# Mutating a minibinder against a bacterial FHA domain-containing protein

Target sequence: MGAIQVLSGAAAGRTLDLNKDLTTIGKSGGDVAVVTRRPGGYYLTPVEGKPPMLNGRPMDAQAQPLCDHDIVEMAGVRLEFYLKA

Starting binder: MITFNELQERIKEEYERIRRAGRPVRLAVLARDANGEYRLIYVNDDRVVLNRAGESRRMTFEEFLNLDDDDLVDFQIYDVSEDEEEMKELFGQ

In silico complex, binder last:
């Protein structure tokens, strides 16, 4: 099962389990991306505003697979995606 | 099998219901076709984003309702305003 941990900002240290097939992240009315759980793993898709940075590189508008320990930056916040045992 | 038009009609129904209730539309749809390929469809008040095969297309809602696409095995529609409180906590609003 996948999860994200907030690495920066007021919520640093908080975690979110990705136990749904679809979870949105970001700020409503601003920058938004969607995390989907598919048989091949988790995918990140930008849907509103500025696309996230993934591992220090700007994303295109295309969906990208998320790998264990990937770093996502969006909406002024750094996040780590990780797989739980 | 589910036609793409059936999905379009279900999305239209949810869109109109939410707007009639005076709320902003924020819907996400995960759909799978017979080949196992996924589509992610994100709908807000102004636009639809359709992600298929890793490509994203941005269009108006009317353009989306007139789109032709493949039949589907299943889909799920999410009112993603349900994520909003958690996102306020994590991202600060």
């Amino acid at each position: 099962m996948g999860a994200i941990q907030v690495l920066s900002g007021a919520a640093a240290g908080r975690t979110l389990d990705l136990n749904k097939d679809l979870t949105t992240i970001g700020k409503s009315g601003g920058d938004v991306a969607v995390v989907t759980r598919r048989p091949g793993g988790y995918y990140l898709t930008p849907v509103e505003g500025k696309p996230p940075m993934l591992n220090g590189r700007p994303m295109d508008a295309q969906a990208q697979p998320l790998c264990d320990h990937d770093i996502v930056e969006m909406a002024g916040v750094r996040l780590e995606f990780y797989l739980k045992a | 099998m589910i036609t793409f038009n059936e999905l379009q009609e279900r999305i239209k129904e949810e869109y109109e219901r939410i707007r009639r209730a005076g709320r902003p539309v924020r819907l996400a749809v995960l759909a799978r076709d017979a080949n196992g390929e996924y589509r992610l469809i994100y709908v807000n008040d102004d636009r639809v984003v359709l992600n298929r095969a890793g490509e994203s297309r941005r269009m108006t809602f009317e353009e989306f309702l007139n789109l032709d696409d493949d039949d589907l095995v299943d889909f799920q529609i999410y009112d993603v305003s349900e994520d909003e409180e958690e996102m306020k906590e994590l991202f600060g609003q």

All structures and binding outcomes here come from computational prediction, not measurement.

## Trial 1: S56A and E89R

The binder's S56 hydrogen-bonds to the backbone of target A61, and its E89 forms a salt bridge with target R14. Introduce S56A and E89R, and what you get is an improvement in predicted binding. This design becomes the incumbent, the best so far and the base for further mutations.

A56 only grazes A61, while R89 makes a backbone hydrogen bond with R14. Elsewhere, binder N44 and R47 engage target E48, replacing a hydrogen bond from binder Y42. That rearrangement may outweigh the lost salt bridge, though neither mutation can be credited alone.

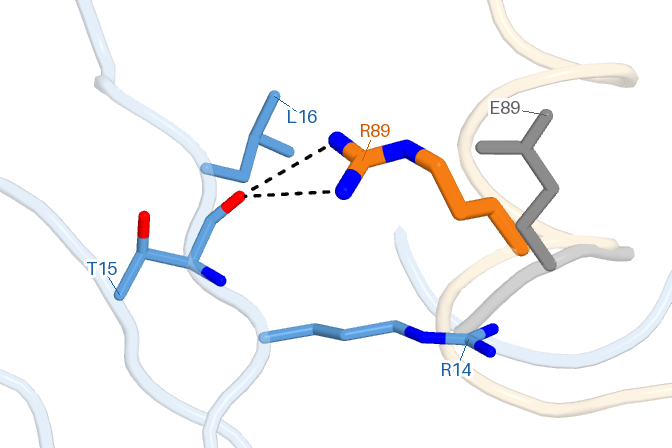
E89R beside target R14, T15 and L16, with the old side chain gray, the new one orange and target residues blue. Here and below, any dashes link polar atoms that lie close in one sampled model; the discussion ignores those that don't recur across predictions.

## Trial 2: N51V and L90M

Binder N51 rests on target T45 and hydrogen-bonds to the A61 backbone. Binder L90, in helix 3, lies against target V6, R14 and L16. With N51V and L90M, predicted binding holds, and the incumbent stays.

V51 keeps T45 but loses the hydrogen bond. M90 retains V6 and L16 and reaches target I4, suggesting that flexible methionine can stand in for leucine on this greasy patch.

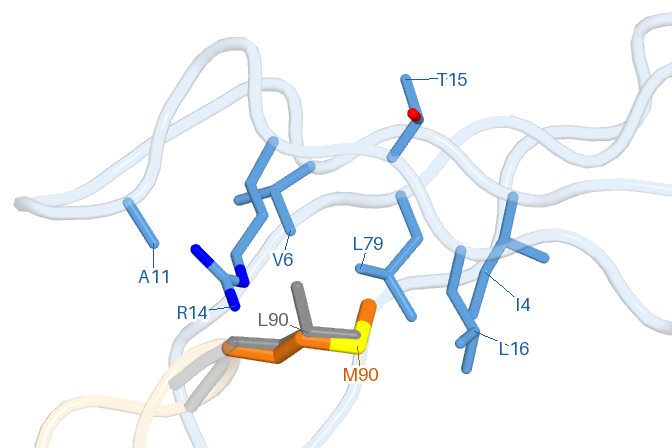
L90M among target I4, V6, R14 and L16.

## Trial 3: G54F and L90M

Binder G54 sits in a loop, skimming target A61 and Q62, while L90 covers V6, R14 and L16. If we introduce G54F and L90M, we see steady predicted binding, so neither is kept.

F54 leans on Q62, and M90 again reaches I4. A ring against a polar loop residue probably adds little.

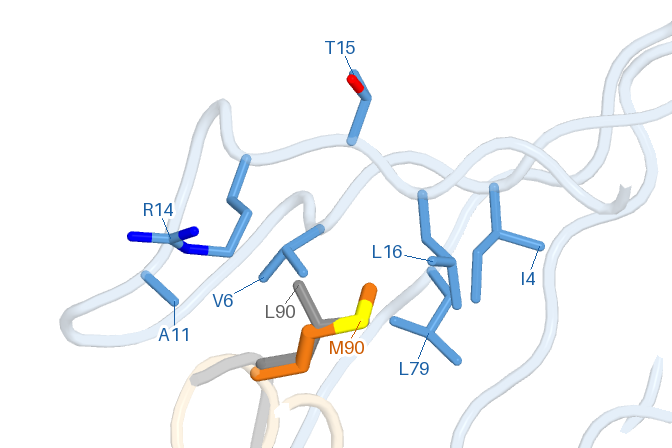
L90M with target I4, V6 and L16 nearby.

## Trial 4: L40I and F91E

Binder L40, in strand 2, contacts target V34 and T45. Binder F91 nestles among target I25, G26, K27, M74, A75, V77 and L79. The L40I and F91E variant is predicted to bind far more loosely than the incumbent.

I40 keeps both partners, but E91 merely brushes V77. The likelier culprit is F91E, since a carboxylate is a poor substitute for a ring in a largely hydrophobic pocket.

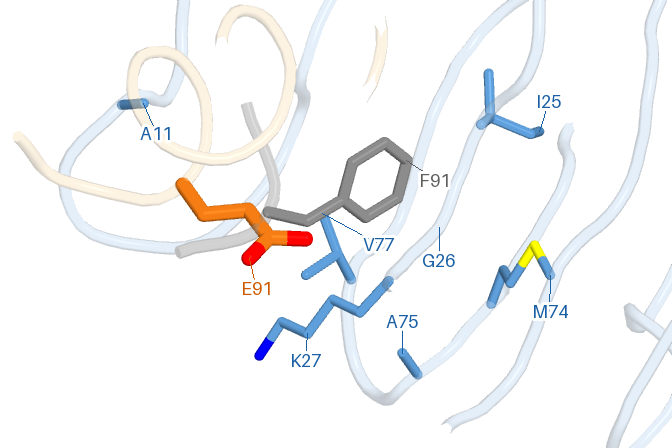
F91E by target I25, M74, A75 and V77.

## Trial 5: R89Y and F91A

Binder R89 has its backbone hydrogen bond with target R14, and F91 fills the pocket between target I25 and V77. Checked in silico, R89Y with F91A looks like a downgrade.

Y89 lies on R14 and hydrogen-bonds to the target's T15 backbone, while A91 has no lasting contact. Alanine brings no charge, so losing the ring's bulk may be costly in itself.

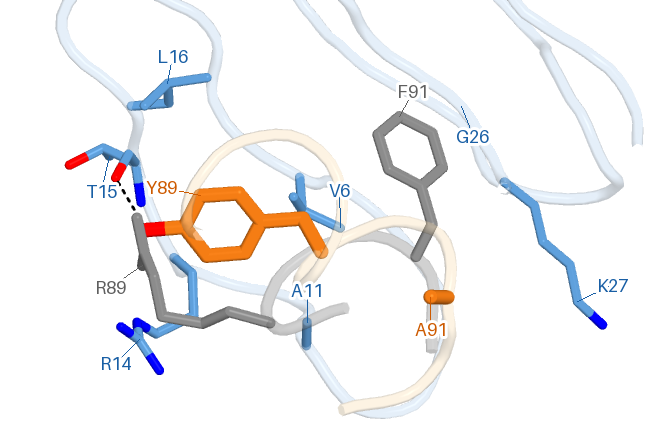
F91A and R89Y, with target R14, T15, G26 and K27.

## Trial 6: D83Y and R89Y

Binder D83 forms a salt bridge with target K20 and hydrogen-bonds to both the side chain and backbone of T24. Binder R89 bonds with target R14. The predicted effect of D83Y and R89Y is unfavorable for binding.

Y83 keeps only a backbone hydrogen bond with T24, while Y89 adds contacts with R14 and T15. Dismantling the aspartate's polar network is a plausible cause, although R89Y appears in both this setback and the previous one.

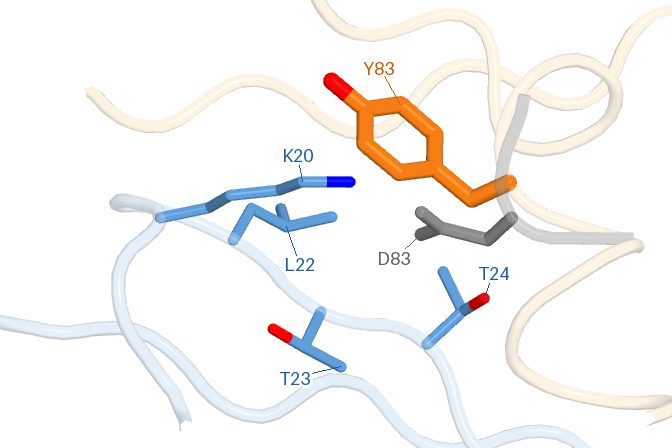
D83Y near target K20 and T24.

## Trial 7: R58Q and F91D

Binder R58 just reaches target V47, whereas F91 sits in its hydrophobic pocket. Introduce R58Q and F91D, and you get a steep decline in predicted binding.

Q58 loses touch with the target, and D91 only skims target A10, A11 and V77. Like glutamate, aspartate probably prefers water to this pocket.

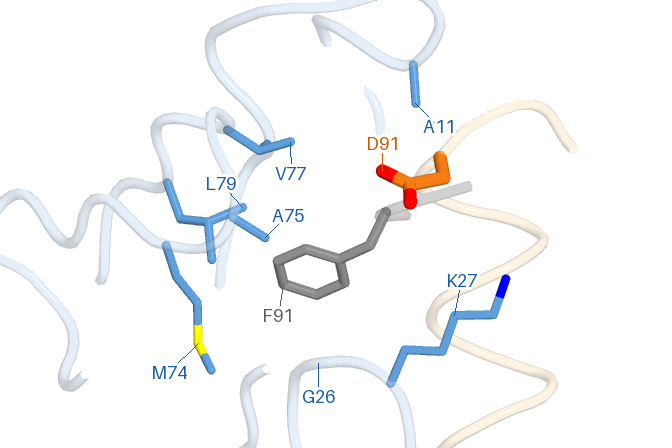
F91D near target A11, M74 and V77.

## Trial 8: R26E and Y42W

Binder R26 grazes target S28, and binder Y42 rests on target V47 and E48. With R26E and Y42W, modelled binding worsens sharply.

E26 hydrogen-bonds to S28, and W42 spreads onto target T24 and V32, but binder N44 lets go of E48. The larger ring may disturb its neighbors, though the charge reversal could also contribute. Extra contacts do not guarantee a better design.

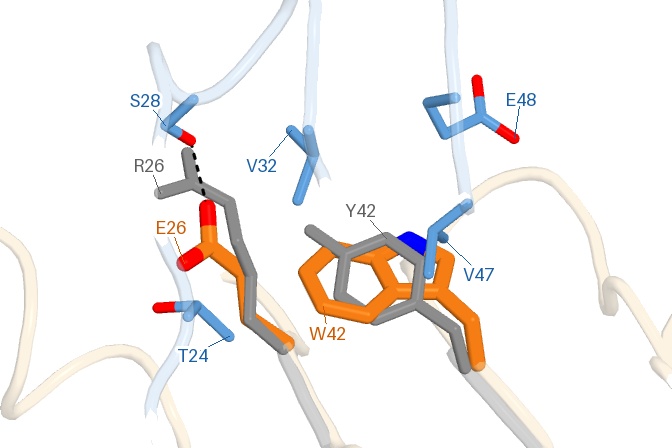
Y42W and R26E, with target T24, S28, V32, V47 and E48.

## Trial 9: M87R and L90M

Binder M87 lies along target T24, I25 and G26, a helical turn from L90 on the V6 and L16 patch. If we introduce M87R and L90M, we see looser predicted binding.

R87 keeps those partners and hydrogen-bonds to T24, while M90 broadens its reach. Because L90M seemed harmless earlier, suspicion falls on the charge placed beside I25, but the contacts show no clear defect.

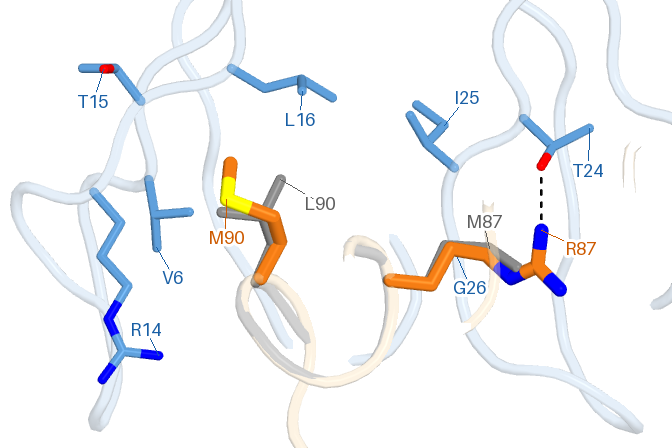
L90M and M87R, with target V6, L16, T24, I25 and G26.

## Trial 10: E55L and M87H

Binder E55 lightly touches target A61, and M87 covers target T24 through G26. The E55L and M87H variant is a looser predicted binder than the incumbent.

L55 stays peripheral, while H87 hydrogen-bonds to target T24, G26 and S28. Those bonds may not repay the cost of stripping water from polar groups. Binder R89 also sits close to the like-charged target R14.

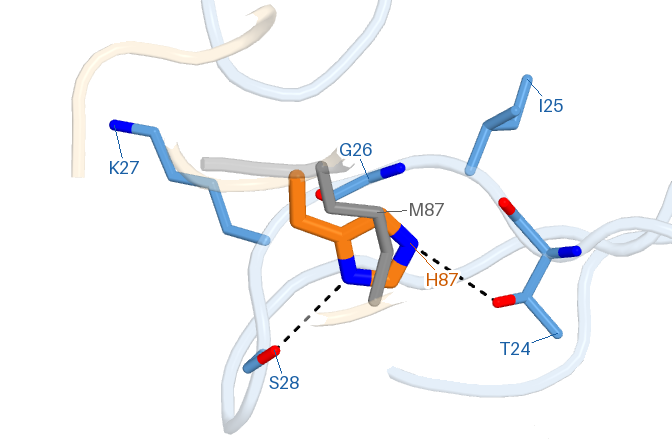
M87H along target T24, I25, G26 and S28.

## Trial 11: Y78F and M87R

Binder Y78, in strand 5, leans on target L22, and M87 on target T24 through G26. Checked in silico, Y78F with M87R looks like a wash, and the incumbent stands.

F78 touches target D21 as well as L22. R87 hydrogen-bonds to T24 and rests on I25. Given trial 9, a benefit from phenylalanine may be offsetting a cost from arginine.

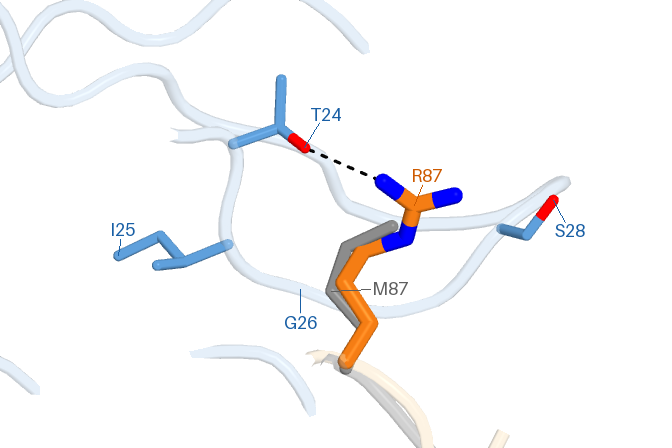
M87R beside target T24 and I25.

## Trial 12: L30I and E55A

Binder L30, in strand 1, contacts target T36, and E55 brushes target A61. The computed effect of L30I and E55A is strongly unfavorable for binding.

Both new residues keep the same partners, and only the packing of binder N44 against target E48 disappears. The contacts do not explain so large a drop.

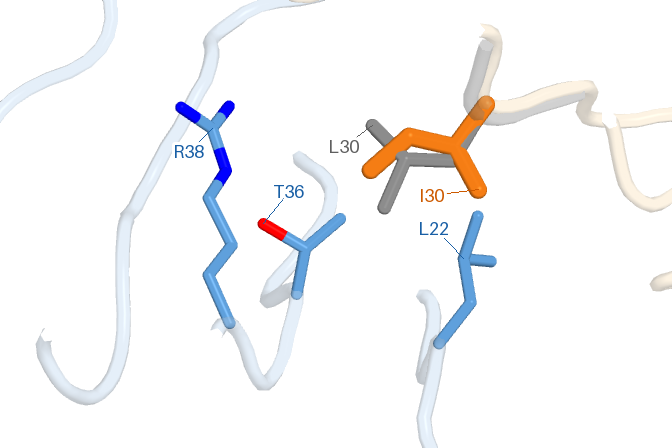
L30I with target L22, T36 and R38.

## Trial 13: L40F and L90W

Binder L40 sits on target V34 and T45, and L90 on target V6, R14 and L16. Introduce L40F and L90W, and you get a large decline in predicted binding.

F40 extends to target T36 and V47, while W90 gains T15 but loses V6. Binder A28 and N51 also stop packing against target L22 and T45, respectively. The rings may be too bulky for the surfaces to settle together.

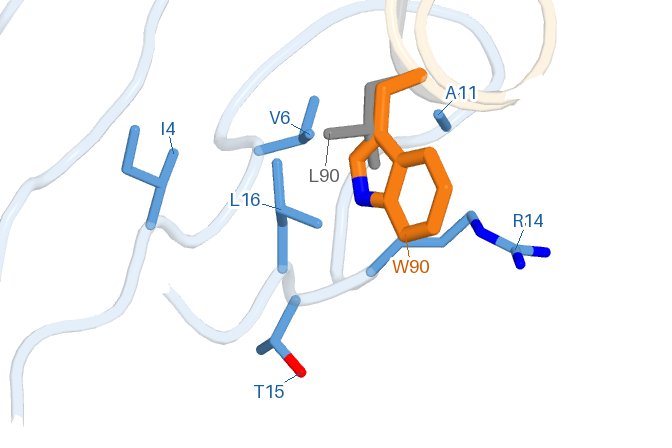
L90W near target V6, R14, T15 and L16.

## Trial 14: A56L and L90A

Binder A56 hardly reaches target A61, while L90 covers the patch around target V6 and L16. With A56L and L90A, predicted binding worsens greatly.

L56 now presses on A61, but A90 only grazes target V6, A11 and V77. Alanine is probably too short to cover the patch.

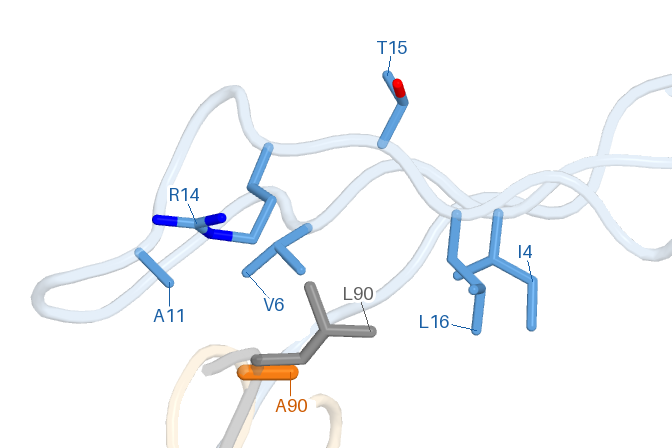
L90A facing target V6, A11 and L16.

## Trial 15: L40G and E86N

Binder L40 contacts target V34 and T45, and binder E86 lies against target L16. If we introduce L40G and E86N, we see much looser predicted binding.

N86 keeps L16, but G40 makes no stable contact, and binder Y42 and N44 both slip off target E48. Glycine likely leaves a cavity and may destabilize the strand.

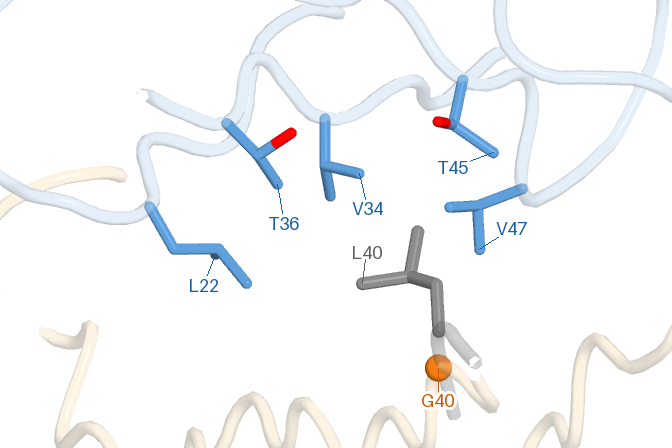
L40G opposite target V34 and T45.

## Trial 16: N51Y and L90I

Binder N51 touches target T45 and the A61 backbone, while L90 spans target V6, R14 and L16. The N51Y and L90I variant is expected to bind far more weakly than the incumbent.

Y51 reaches target V47 and the P46 backbone, but I90 retains only V6. Binder R47 also loses its salt bridge with target E48. Isoleucine branches close to the backbone, which may deny it the reach of leucine or methionine.

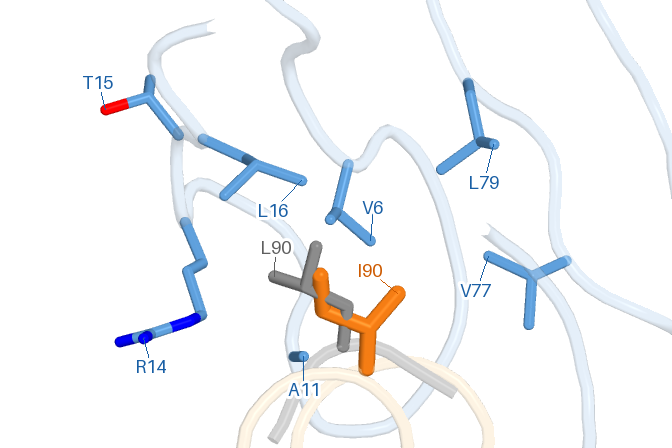
L90I near target V6, R14 and L16.

## Trial 17: Y78F and E86D

Binder Y78 rests on target L22, and E86 on target L16. Checked in silico, Y78F with E86D looks like an upgrade, and this design becomes the incumbent.

F78 again adds target D21, and D86 keeps L16. Binder D83 picks up target T23, and L90 reaches target I4. Removing the hydroxyl and shortening the acid may let the surfaces fit more snugly, though neither change is tested alone.

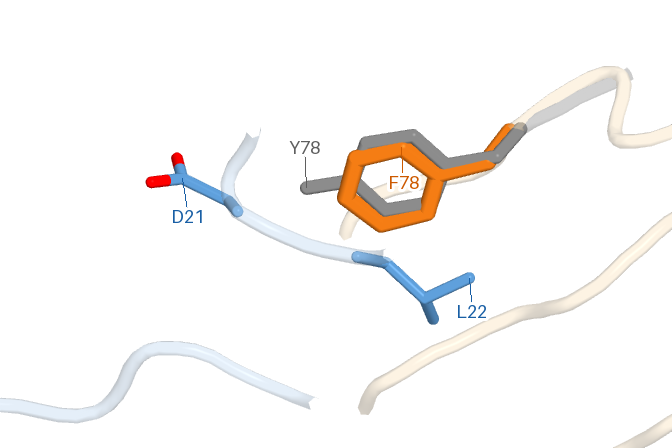
Y78F against target D21 and L22.

## Trial 18: F78N and F91K

Binder F78 covers target D21 and L22, and F91 occupies the pocket lined by target I25, V77 and L79. The predicted effect of F78N and F91K is strongly unfavorable for binding.

N78 stays on L22 and hydrogen-bonds to its backbone. K91 abandons the pocket, making only a backbone-to-backbone hydrogen bond with target T15. A positive charge seems no more welcome here than a negative one.

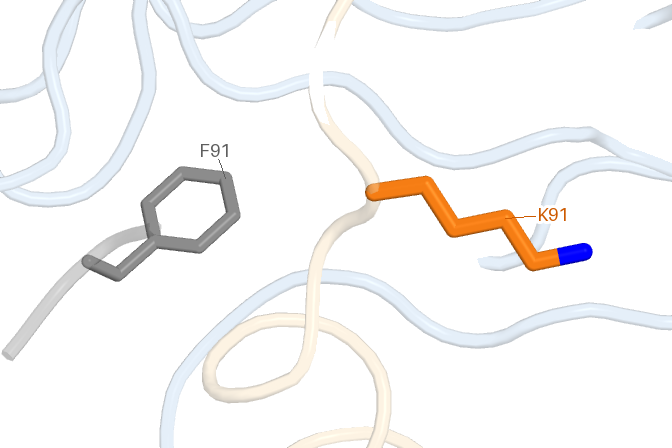
F91K, with the old binder laid onto the new pose and no target residue close enough to draw.

## Trial 19: E55W and M87T

Binder E55 skims target A61, and M87 stretches across target T24, I25, G26 and S28. Introduce E55W and M87T, and you get a decline in predicted binding.

W55 only brushes target Q62. T87 hydrogen-bonds to the G26 backbone but gives up the other partners, so threonine is probably too short for this stretch.

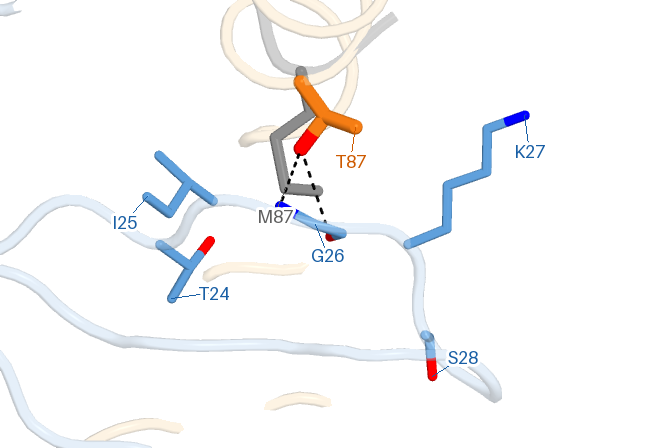
M87T near target T24, I25, G26 and S28.

## What this target wants from a binder

The best design comes from trial 17 and carries S56A, Y78F, E86D and E89R. It is predicted to bind far better than the starting design, with a confidently modelled interface.

Final binder: MITFNELQERIKEEYERIRRAGRPVRLAVLARDANGEYRLIYVNDDRVVLNRAGEARRMTFEEFLNLDDDDLVDFQIFDVSEDEEDMKRLFGQ

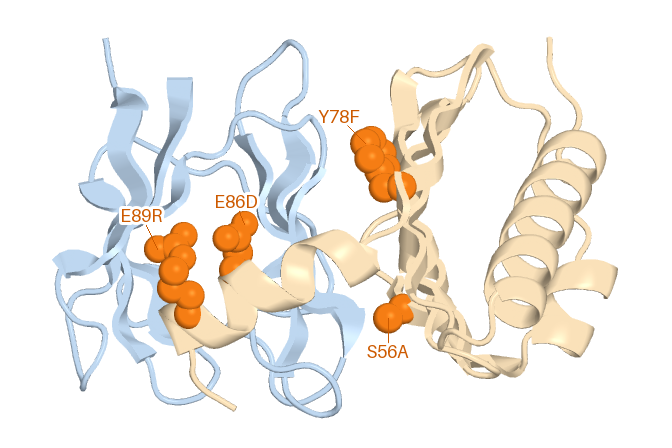
The final complex, with the target pale blue, the binder pale orange and the side chains that differ from the start as orange spheres.

Because the mutations come in pairs, preferences at single positions are inferences. The predictions favor a hydrophobic face on the binder's helix 3. F91 fills the pocket around target I25, V77 and L79, and every small or charged replacement accompanies a loss. Position 90 suits leucine or methionine against target I4, V6 and L16, rather than alanine, isoleucine or tryptophan. Methionine remains the best-supported choice at 87, along target T24 through G26. On the helix's polar side, the predictions favor D83 for target K20 and T24, with D86 and R89 near L16 and R14.

On the binder's strands, they favor leucine at 40 against target V34 and T45, and phenylalanine at 78 on target D21 and L22. L30 is best left on target T36, and Y42, N44 and R47 around target E48. The things to avoid are charge in the F91 pocket, shrinking the hydrophobic anchors, and larger rings at 40, 42 or 90, even when they add contacts.